Antibody Fv variants against bacterial acyl carrier protein

The target was a bacterial acyl carrier protein: MSNVEERVKKIVAEQLGVKPEDMVNANDSSFVDDLGADSLDTVELVMALEEEFECEIPDDEAEKITTVQQAIDYVTKNAS

The starting Fv, with its heavy and light chains each numbered sequentially, was: VH: QVQLVQSGAEVKKPGASVKVSCKGSGYTFTFEGIHWVRQAPGQRLEWIGEIQPIFGKAKYNQKFKGRVTLTVDISASTAYMELSSLRSEDTAVYYCARLVLTMRDFTTIWGQGTLVTVSS VL: DVVMTQSPLSLPVTPGEPASISCRSSQSVLLNGRMNLLNWYLQKPGQSPQLLIYGASNRASGVPDRFSGSGSGTDFTLKISRVEAEDVGVYYCMQILKSQATFGQGTKVEIK

This is the structural model for those sequences.
Amino acid sequence: MSNVEERVKKIVAEQLGVKPEDMVNANDSSFVDDLGADSLDTVELVMALEEEFECEIPDDEAEKITTVQQAIDYVTKNAS
Amino acid sequence: QVQLVQSGAEVKKPGASVKVSCKGSGYTFTFEGIHWVRQAPGQRLEWIGEIQPIFGKAKYNQKFKGRVTLTVDISASTAYMELSSLRSEDTAVYYCARLVLTMRDFTTIWGQGTLVTVSS
Amino acid sequence: DVVMTQSPLSLPVTPGEPASISCRSSQSVLLNGRMNLLNWYLQKPGQSPQLLIYGASNRASGVPDRFSGSGSGTDFTLKISRVEAEDVGVYYCMQILKSQATFGQGTKVEIK
Repeated sequence: MSNVEERVKKIVAEQLGVKPEDMVNANDSSFVDDLGADSLDTVELVMALEEEFECEIPDDEAEKITTVQQAIDYVTKNAS
Repeated sequence: QVQLVQSGAEVKKPGASVKVSCKGSGYTFTFEGIHWVRQAPGQRLEWIGEIQPIFGKAKYNQKFKGRVTLTVDISASTAYMELSSLRSEDTAVYYCARLVLTMRDFTTIWGQGTLVTVSS
Repeated sequence: DVVMTQSPLSLPVTPGEPASISCRSSQSVLLNGRMNLLNWYLQKPGQSPQLLIYGASNRASGVPDRFSGSGSGTDFTLKISRVEAEDVGVYYCMQILKSQATFGQGTKVEIK
């Protein structure tokens, strides 16, 4: 598990109240459909990702980030 | 053309229950929470709770916990609020509202309201 | 619980004059230093509430530009630059921190 992947999964677990062991194989999990996020949870999640990775996630990109893997891909491409 | 249409007015006796329906149309009735709010005569708006349609997951104002049950029928695009052990102070207009929150928008669509009168 | 306090509770106005309504929350409603979870609603007589201002300062679609919102954290203001007859009704602020909504007491705006 890459440093980025591990950090993203930690943020997702903390923000959505998911157990760490349930995050190990959650790359394809949807925040809303599989992990139970509501609209406020997803906004908070995007803000937490921006803070952790010091990157900007515009609203039109944020609405495309619906799975754990999509979040990993976005921050991998756009951080640093 | 997003709409929330609520069931009609109800008159109830103390100790009874009431179930108010809220039918959505013009959007996909799955992920945005349906909020319930009431307004007693001359009083402020008061939040009752929220239900997430797809998971049936509800959150309640602690004031009403134990007396209110929120449910949803996704196939009918309808949310329900049931309030039990009614008292005269439960006389109010009850609203449902759809709340959408994104990084850009914080929109709210309200139902027309349902008057519930509790009288002996 | 987050308590929302509005002032004034009654606001008689002369048409064409400005109006200002204050809303104060017992806790900050500023999410992550970036977004105020604070909305303003107008409830006209006999109607459901309607959204005026979201996120403290953003006008909702179709809302005239005489309405403006300002403030951050705990202190918020709604201003009407020139009150018109159609603006009468009760104005509410609302917060939704942690998905639990609370409303101010309401401010009744009426033509004197």

The structures and outcomes described here were predicted by computation, and none was measured experimentally.

The first variant combined heavy K57I with light R34M, and was predicted to be unfavorable for binding compared with its parent, the starting Fv. Light R34, in CDR-L1, had rested on target M47 and formed a salt bridge with target E50, while heavy K57, in CDR-H2, only grazed target G36. The variant could not be placed reliably on the target. Removing positive charge opposite an acidic surface was a plausible cause, but neither mutation was tried alone. Both were dropped.

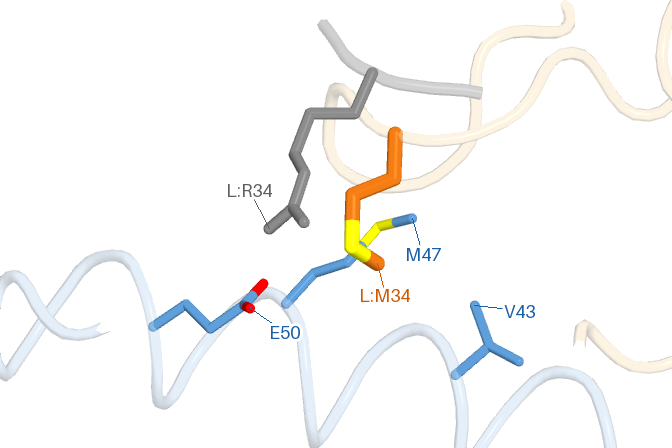
Light R34M near target V43, M47 and E50, with the variant overlaid on the parent's pose (old side chain gray, new side chain orange, target residues blue). These views use one predicted model apiece and draw its polar contacts as dashes; the text counts only contacts that most of the models share.

With heavy L101R and heavy M103Q, both in CDR-H3, the modelled association with the target seemed to deteriorate. In the parent, heavy L101 lay against target S39 and L40, and heavy M103 against target V43, V46, M47 and D59. No dependable pose emerged for the variant. This largely hydrophobic patch probably suited charged and polar side chains poorly, though each mutation's share was unknown. The parent was retained.

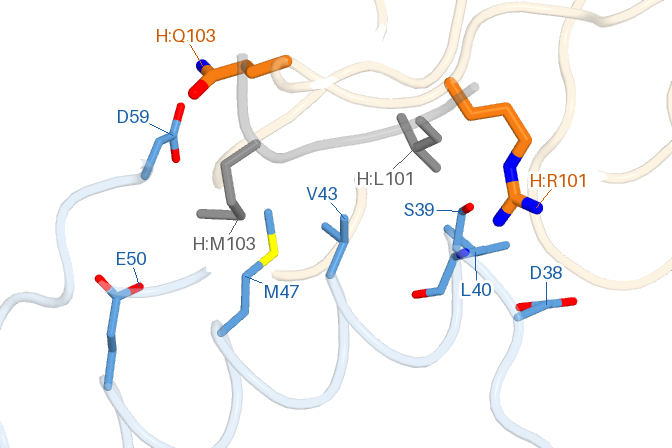
Heavy L101R and M103Q overlaid on the parent's pose, with target residues including S39, L40, V43, M47 and D59.

As far as predicted binding went, heavy F31S in CDR-H1 was beneficial. The phenylalanine had made no stable contact, and the serine only brushed target V32. Next door, however, heavy E32 gained hydrogen bonds to the side chain and backbone of target S39, while approaching the like charge of target D38. Heavy F55 left target V32, and heavy K59 lost its salt bridge to target D38. Removing the ring may have let the loop settle differently. This variant became the parent.

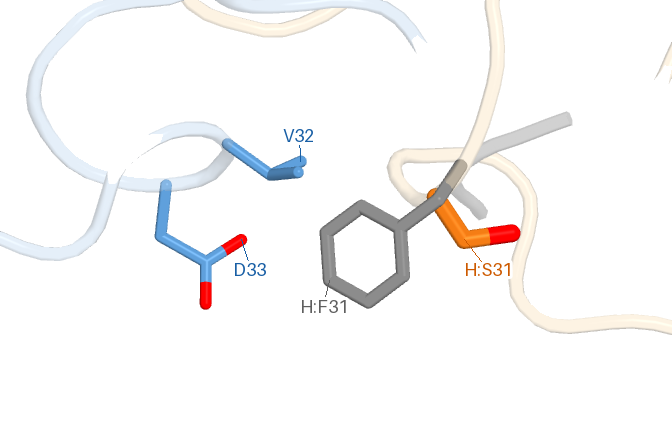
Heavy F31S with target V32 and D33.

The computed binding outcome for heavy T102I with light R34Y, relative to the new parent, was a large loss. Heavy T102, in CDR-H3, had only skimmed target V43, and the variant's contacts could not be established. Tyrosine could not reproduce the salt bridge from light R34 to target E50, and isoleucine lacked the threonine hydroxyl, so either change might have been responsible. Neither was kept.

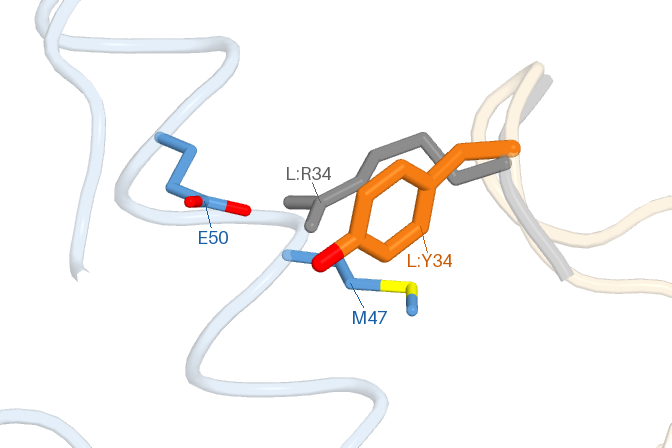
Light R34Y overlaid on the parent's pose, with target M47 and E50.

Heavy L99N, in CDR-H3, seemed to hurt predicted binding and was dropped. The leucine had made only marginal contact with target S39, and the variant had no trustworthy pose, so the contacts did not explain the loss. The leucine may have supported the shape of the loop.

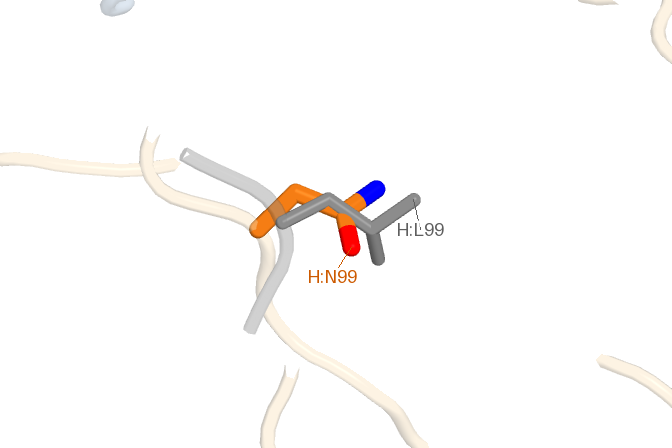
Heavy L99N, with no target residue close enough to be drawn.

With light N32R adopted in CDR-L1, the target was expected to be held more tightly. The asparagine had touched target M47 and hydrogen-bonded to its backbone. Arginine gave up that bond but lay along target E44, M47 and A48, forming salt bridges with target E44 and E51. Its long aliphatic stem and positive tip appeared well matched to a helix with acids flanking a methionine. The mutation was carried forward into the parent.

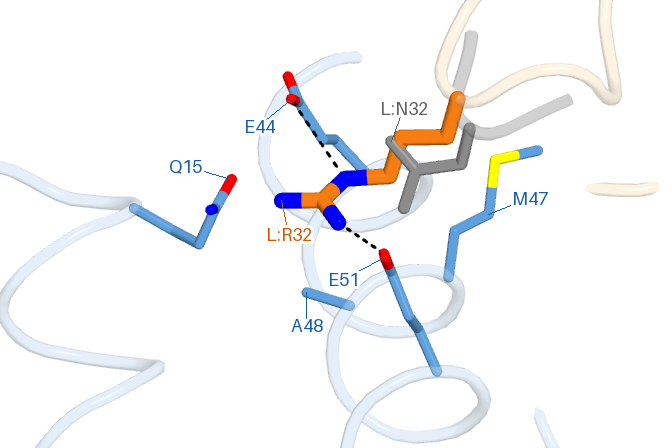
Light N32R with target Q15, E44, M47, A48 and E51.

Light S99H, in CDR-L3, was predicted to be neutral for binding. Histidine preserved the serine's hydrogen bond to target D38, bonded to target D41 as well, and leaned on target L40. Meanwhile, light R32 lost its salt bridge with target E44, which may have cancelled the benefit. The parent kept its serine.

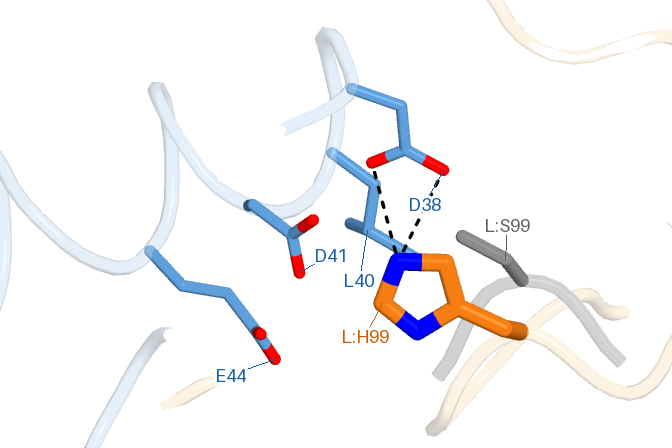
Light S99H with target D38, L40, D41 and E44.

With heavy Q52W in CDR-H2, the computed association seemed to weaken. Glutamine had hydrogen-bonded to the backbone of target A37, in a loop between helices. Tryptophan replaced this with packing against target V32 and D38, and the salt bridge from light R32 to target E44 disappeared. The added bulk apparently did not repay the lost polar contacts, and the variant was set aside.

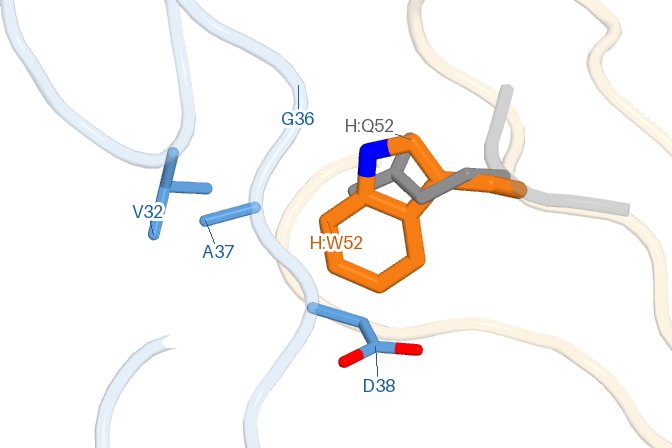
Heavy Q52W with target V32, G36, A37 and D38.

For modelled binding to the target, light K98L in CDR-L3 was detrimental. The lysine had only just reached target L40, and the leucine made no lasting contact. Direct contacts therefore explained little, although losing a positive charge near an acidic target may have weakened longer-range attraction. The lysine stayed.

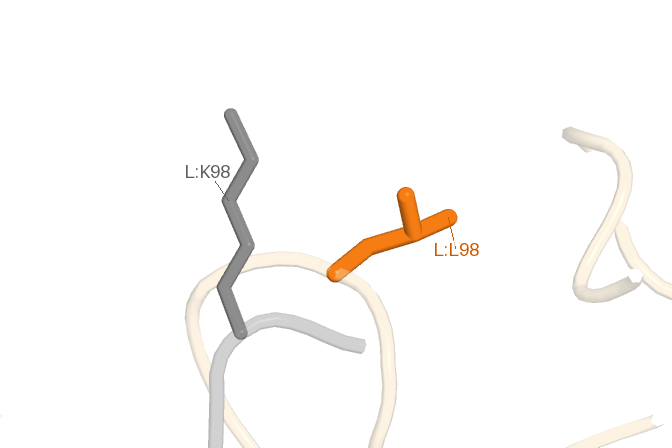
Light K98L, with the parent overlaid on the variant's pose and no target residue close enough to be drawn.

Against the parent, the predicted outcome for heavy T102A was a large loss of binding. Threonine had lightly touched target V43 and E63, whereas alanine had no consistent contact. Heavy E32 lost its packing and backbone hydrogen bond with target S39 and drew away from target D38, while heavy F55 picked up target G36. So large an effect from a marginal contact suggested that the threonine helped organize the binding loops. This would also fit the earlier variant containing heavy T102I. The mutation was rejected.

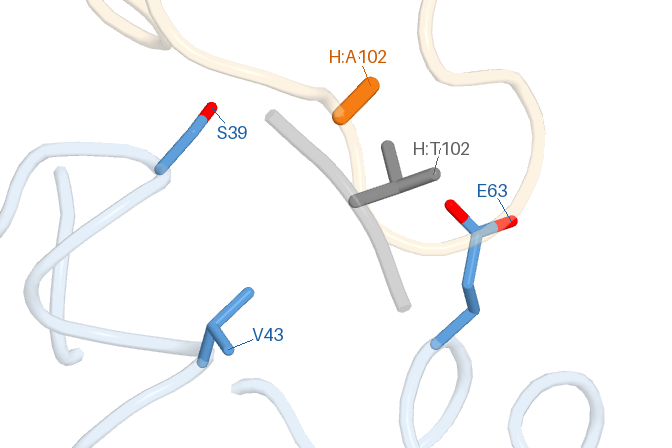
Heavy T102A with target S39, V43 and E63.

Heavy E32Y, in CDR-H1, seemed not to matter for predicted binding. Tyrosine made no stable contact, giving up the glutamate's hydrogen bonds to target S39 but also removing a negative charge beside target D38. Heavy K59 regained its salt bridge with that aspartate, and heavy Q52 traded its bond to the target A37 backbone for packing on target D38. These changes appeared to balance, and the parent was unchanged.

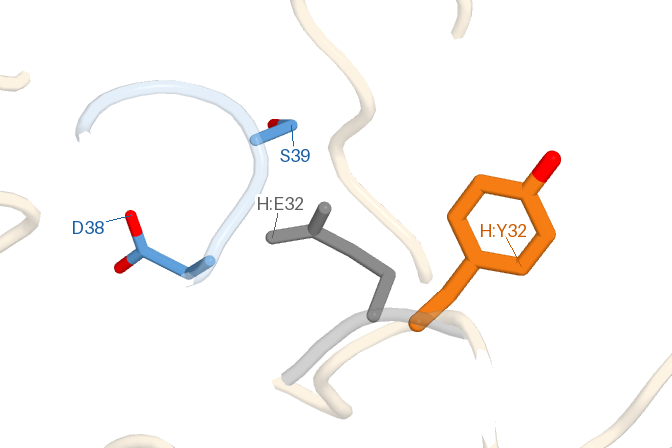
Heavy E32Y with target D38 and S39.

With heavy E32D at the same position, the target was expected to be held more weakly. The shorter aspartate scarcely reached target S39 and made no hydrogen bond to it. Heavy L101 also lost its backbone hydrogen bond to that serine and simply rested against it. New packing by heavy Q52 on target D38 and by heavy F55 on target D33 evidently did not compensate. Unlike tyrosine, aspartate may have kept the cost of a negative charge while giving up the bonds that offset it. Glutamate was retained.

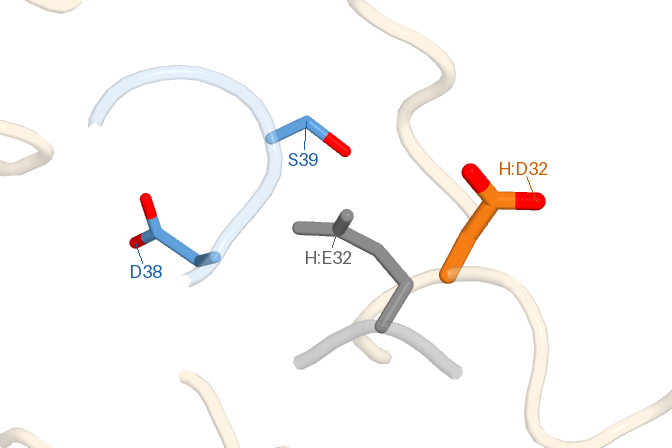
Heavy E32D with target D38 and S39.

Heavy L99S was computed to be unfavorable for binding and was not kept. Serine grazed target S39 just as leucine had, and the only change elsewhere was a new contact between heavy F55 and target G36, which did not account for the result. Since asparagine had also fared worse here, CDR-H3 probably needed a hydrophobic residue for internal support.

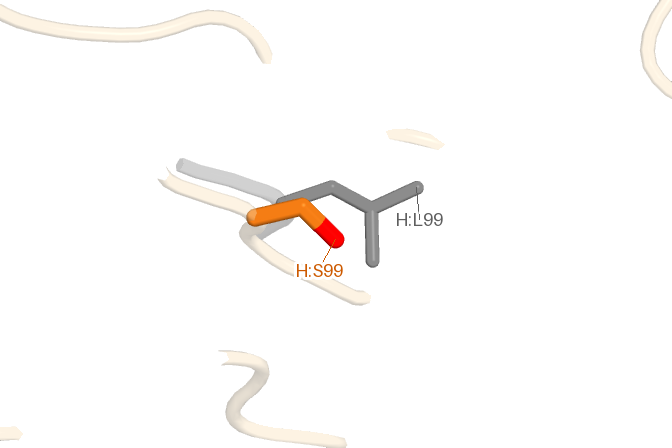
Heavy L99S, with no target residue near enough to be shown.

With light L31Y in CDR-L1, the modelled association seemed to deteriorate sharply. Leucine had sat against target E44 and M47, and the variant could not be positioned with confidence. The larger, more rigid ring may not have fitted against this helix. The parent kept its leucine.

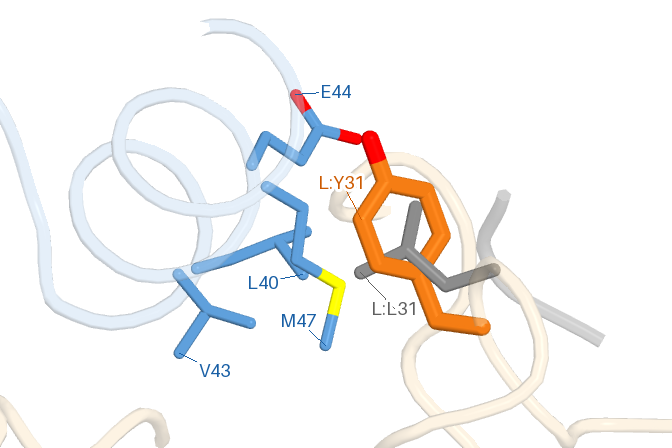
Light L31Y with target L40, V43, E44 and M47.

As far as predicted binding went, heavy I54S together with heavy F55V, in CDR-H2, was strongly beneficial. In the parent, heavy I54 had contacted target G36, and heavy F55 target D34. The new serine hydrogen-bonded to the backbone of target V32 and lay against target D33, while the valine covered target D34 and G36. Heavy K57 gained packing and a hydrogen bond to the backbone at target G36, and heavy Q52 reached target D38. Smaller side chains seemed to let the whole loop sit closer, although neither mutation could be credited alone. This variant became the parent.

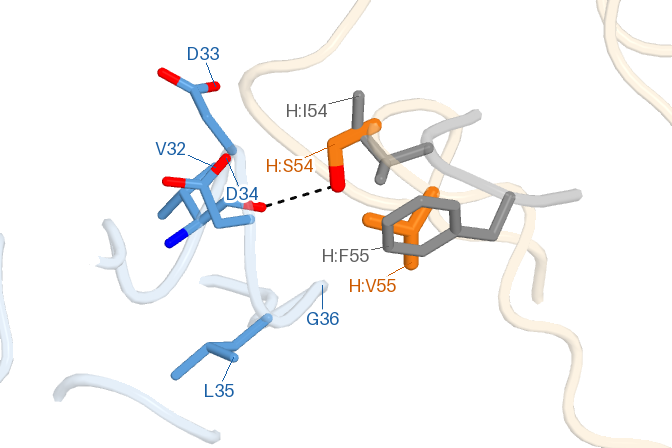
Heavy I54S and F55V with target V32, D33, D34, L35 and G36.

The computed binding outcome for light M35Y in CDR-L1, compared with that parent, was a loss. Methionine had nestled against target V43 and M47, whereas tyrosine only brushed the latter. Heavy T102 gained packing on target V43, but heavy L101 lost both that contact and its backbone hydrogen bond to target S39, and heavy E32 no longer rested on target D38. The ring may have disturbed the seating of the neighboring loops. It was not carried forward.

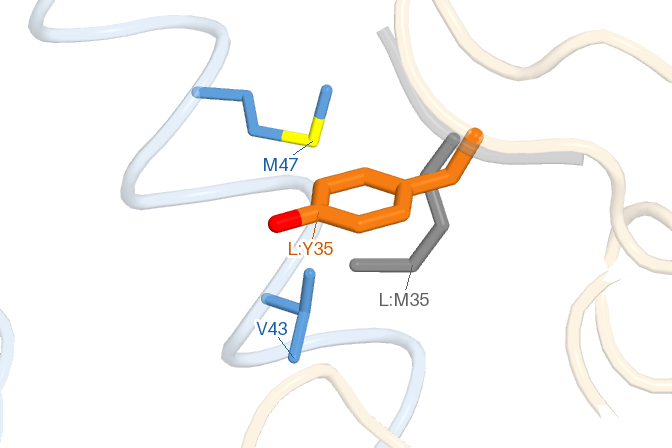
Light M35Y with target V43 and M47.

The best design of the series carried heavy F31S, I54S and F55V with light N32R. It had a confidently modelled interface and was predicted to bind far better than the starting Fv.

Its sequence was: VH: QVQLVQSGAEVKKPGASVKVSCKGSGYTFTSEGIHWVRQAPGQRLEWIGEIQPSVGKAKYNQKFKGRVTLTVDISASTAYMELSSLRSEDTAVYYCARLVLTMRDFTTIWGQGTLVTVSS VL: DVVMTQSPLSLPVTPGEPASISCRSSQSVLLRGRMNLLNWYLQKPGQSPQLLIYGASNRASGVPDRFSGSGSGTDFTLKISRVEAEDVGVYYCMQILKSQATFGQGTKVEIK

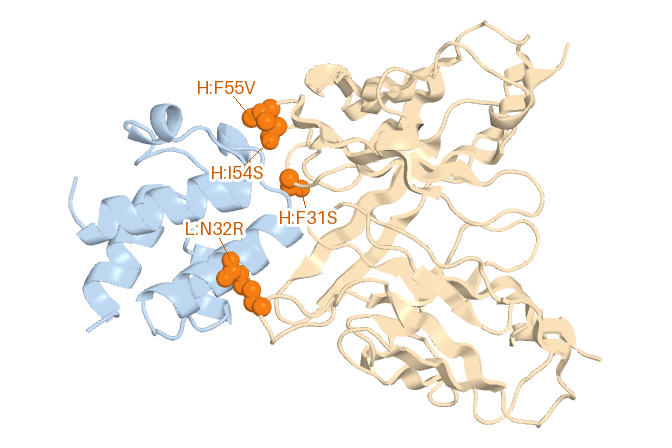
The whole final complex, with the target pale blue, the binder pale orange and the side chains that differ from the start as orange spheres.

Overall, the predictions favored aliphatic side chains over the helical patch of target L40, V43 and M47, supplied by heavy L101 and M103 and light L31, M35 and L37. Around that patch they favored positive charges facing acids, with light R32 meeting target E44 and E51, light R34 meeting target E50, and heavy R104, which was never varied, meeting target D59. Along target V32 to S39 they favored compact residues at heavy positions 31, 54 and 55, the last two assessed only as a pair. Hydrogen bonds to this stretch came from heavy E32, Q52, S54 and K57 and from light S99. Heavy L99, heavy T102 and light K98 appeared worth preserving despite little direct contact, while histidine at light 99 and tyrosine at heavy 32 were tolerated without gain.

The predictions argued against large aromatics at light 31, light 35 and heavy 52, small polar residues at heavy 99, alanine at heavy 102 and a shortened acid at heavy 32. They also disfavored making heavy 101 and 103 polar together, and every variant that removed a lysine or arginine from the loops was predicted to bind this acidic target less well.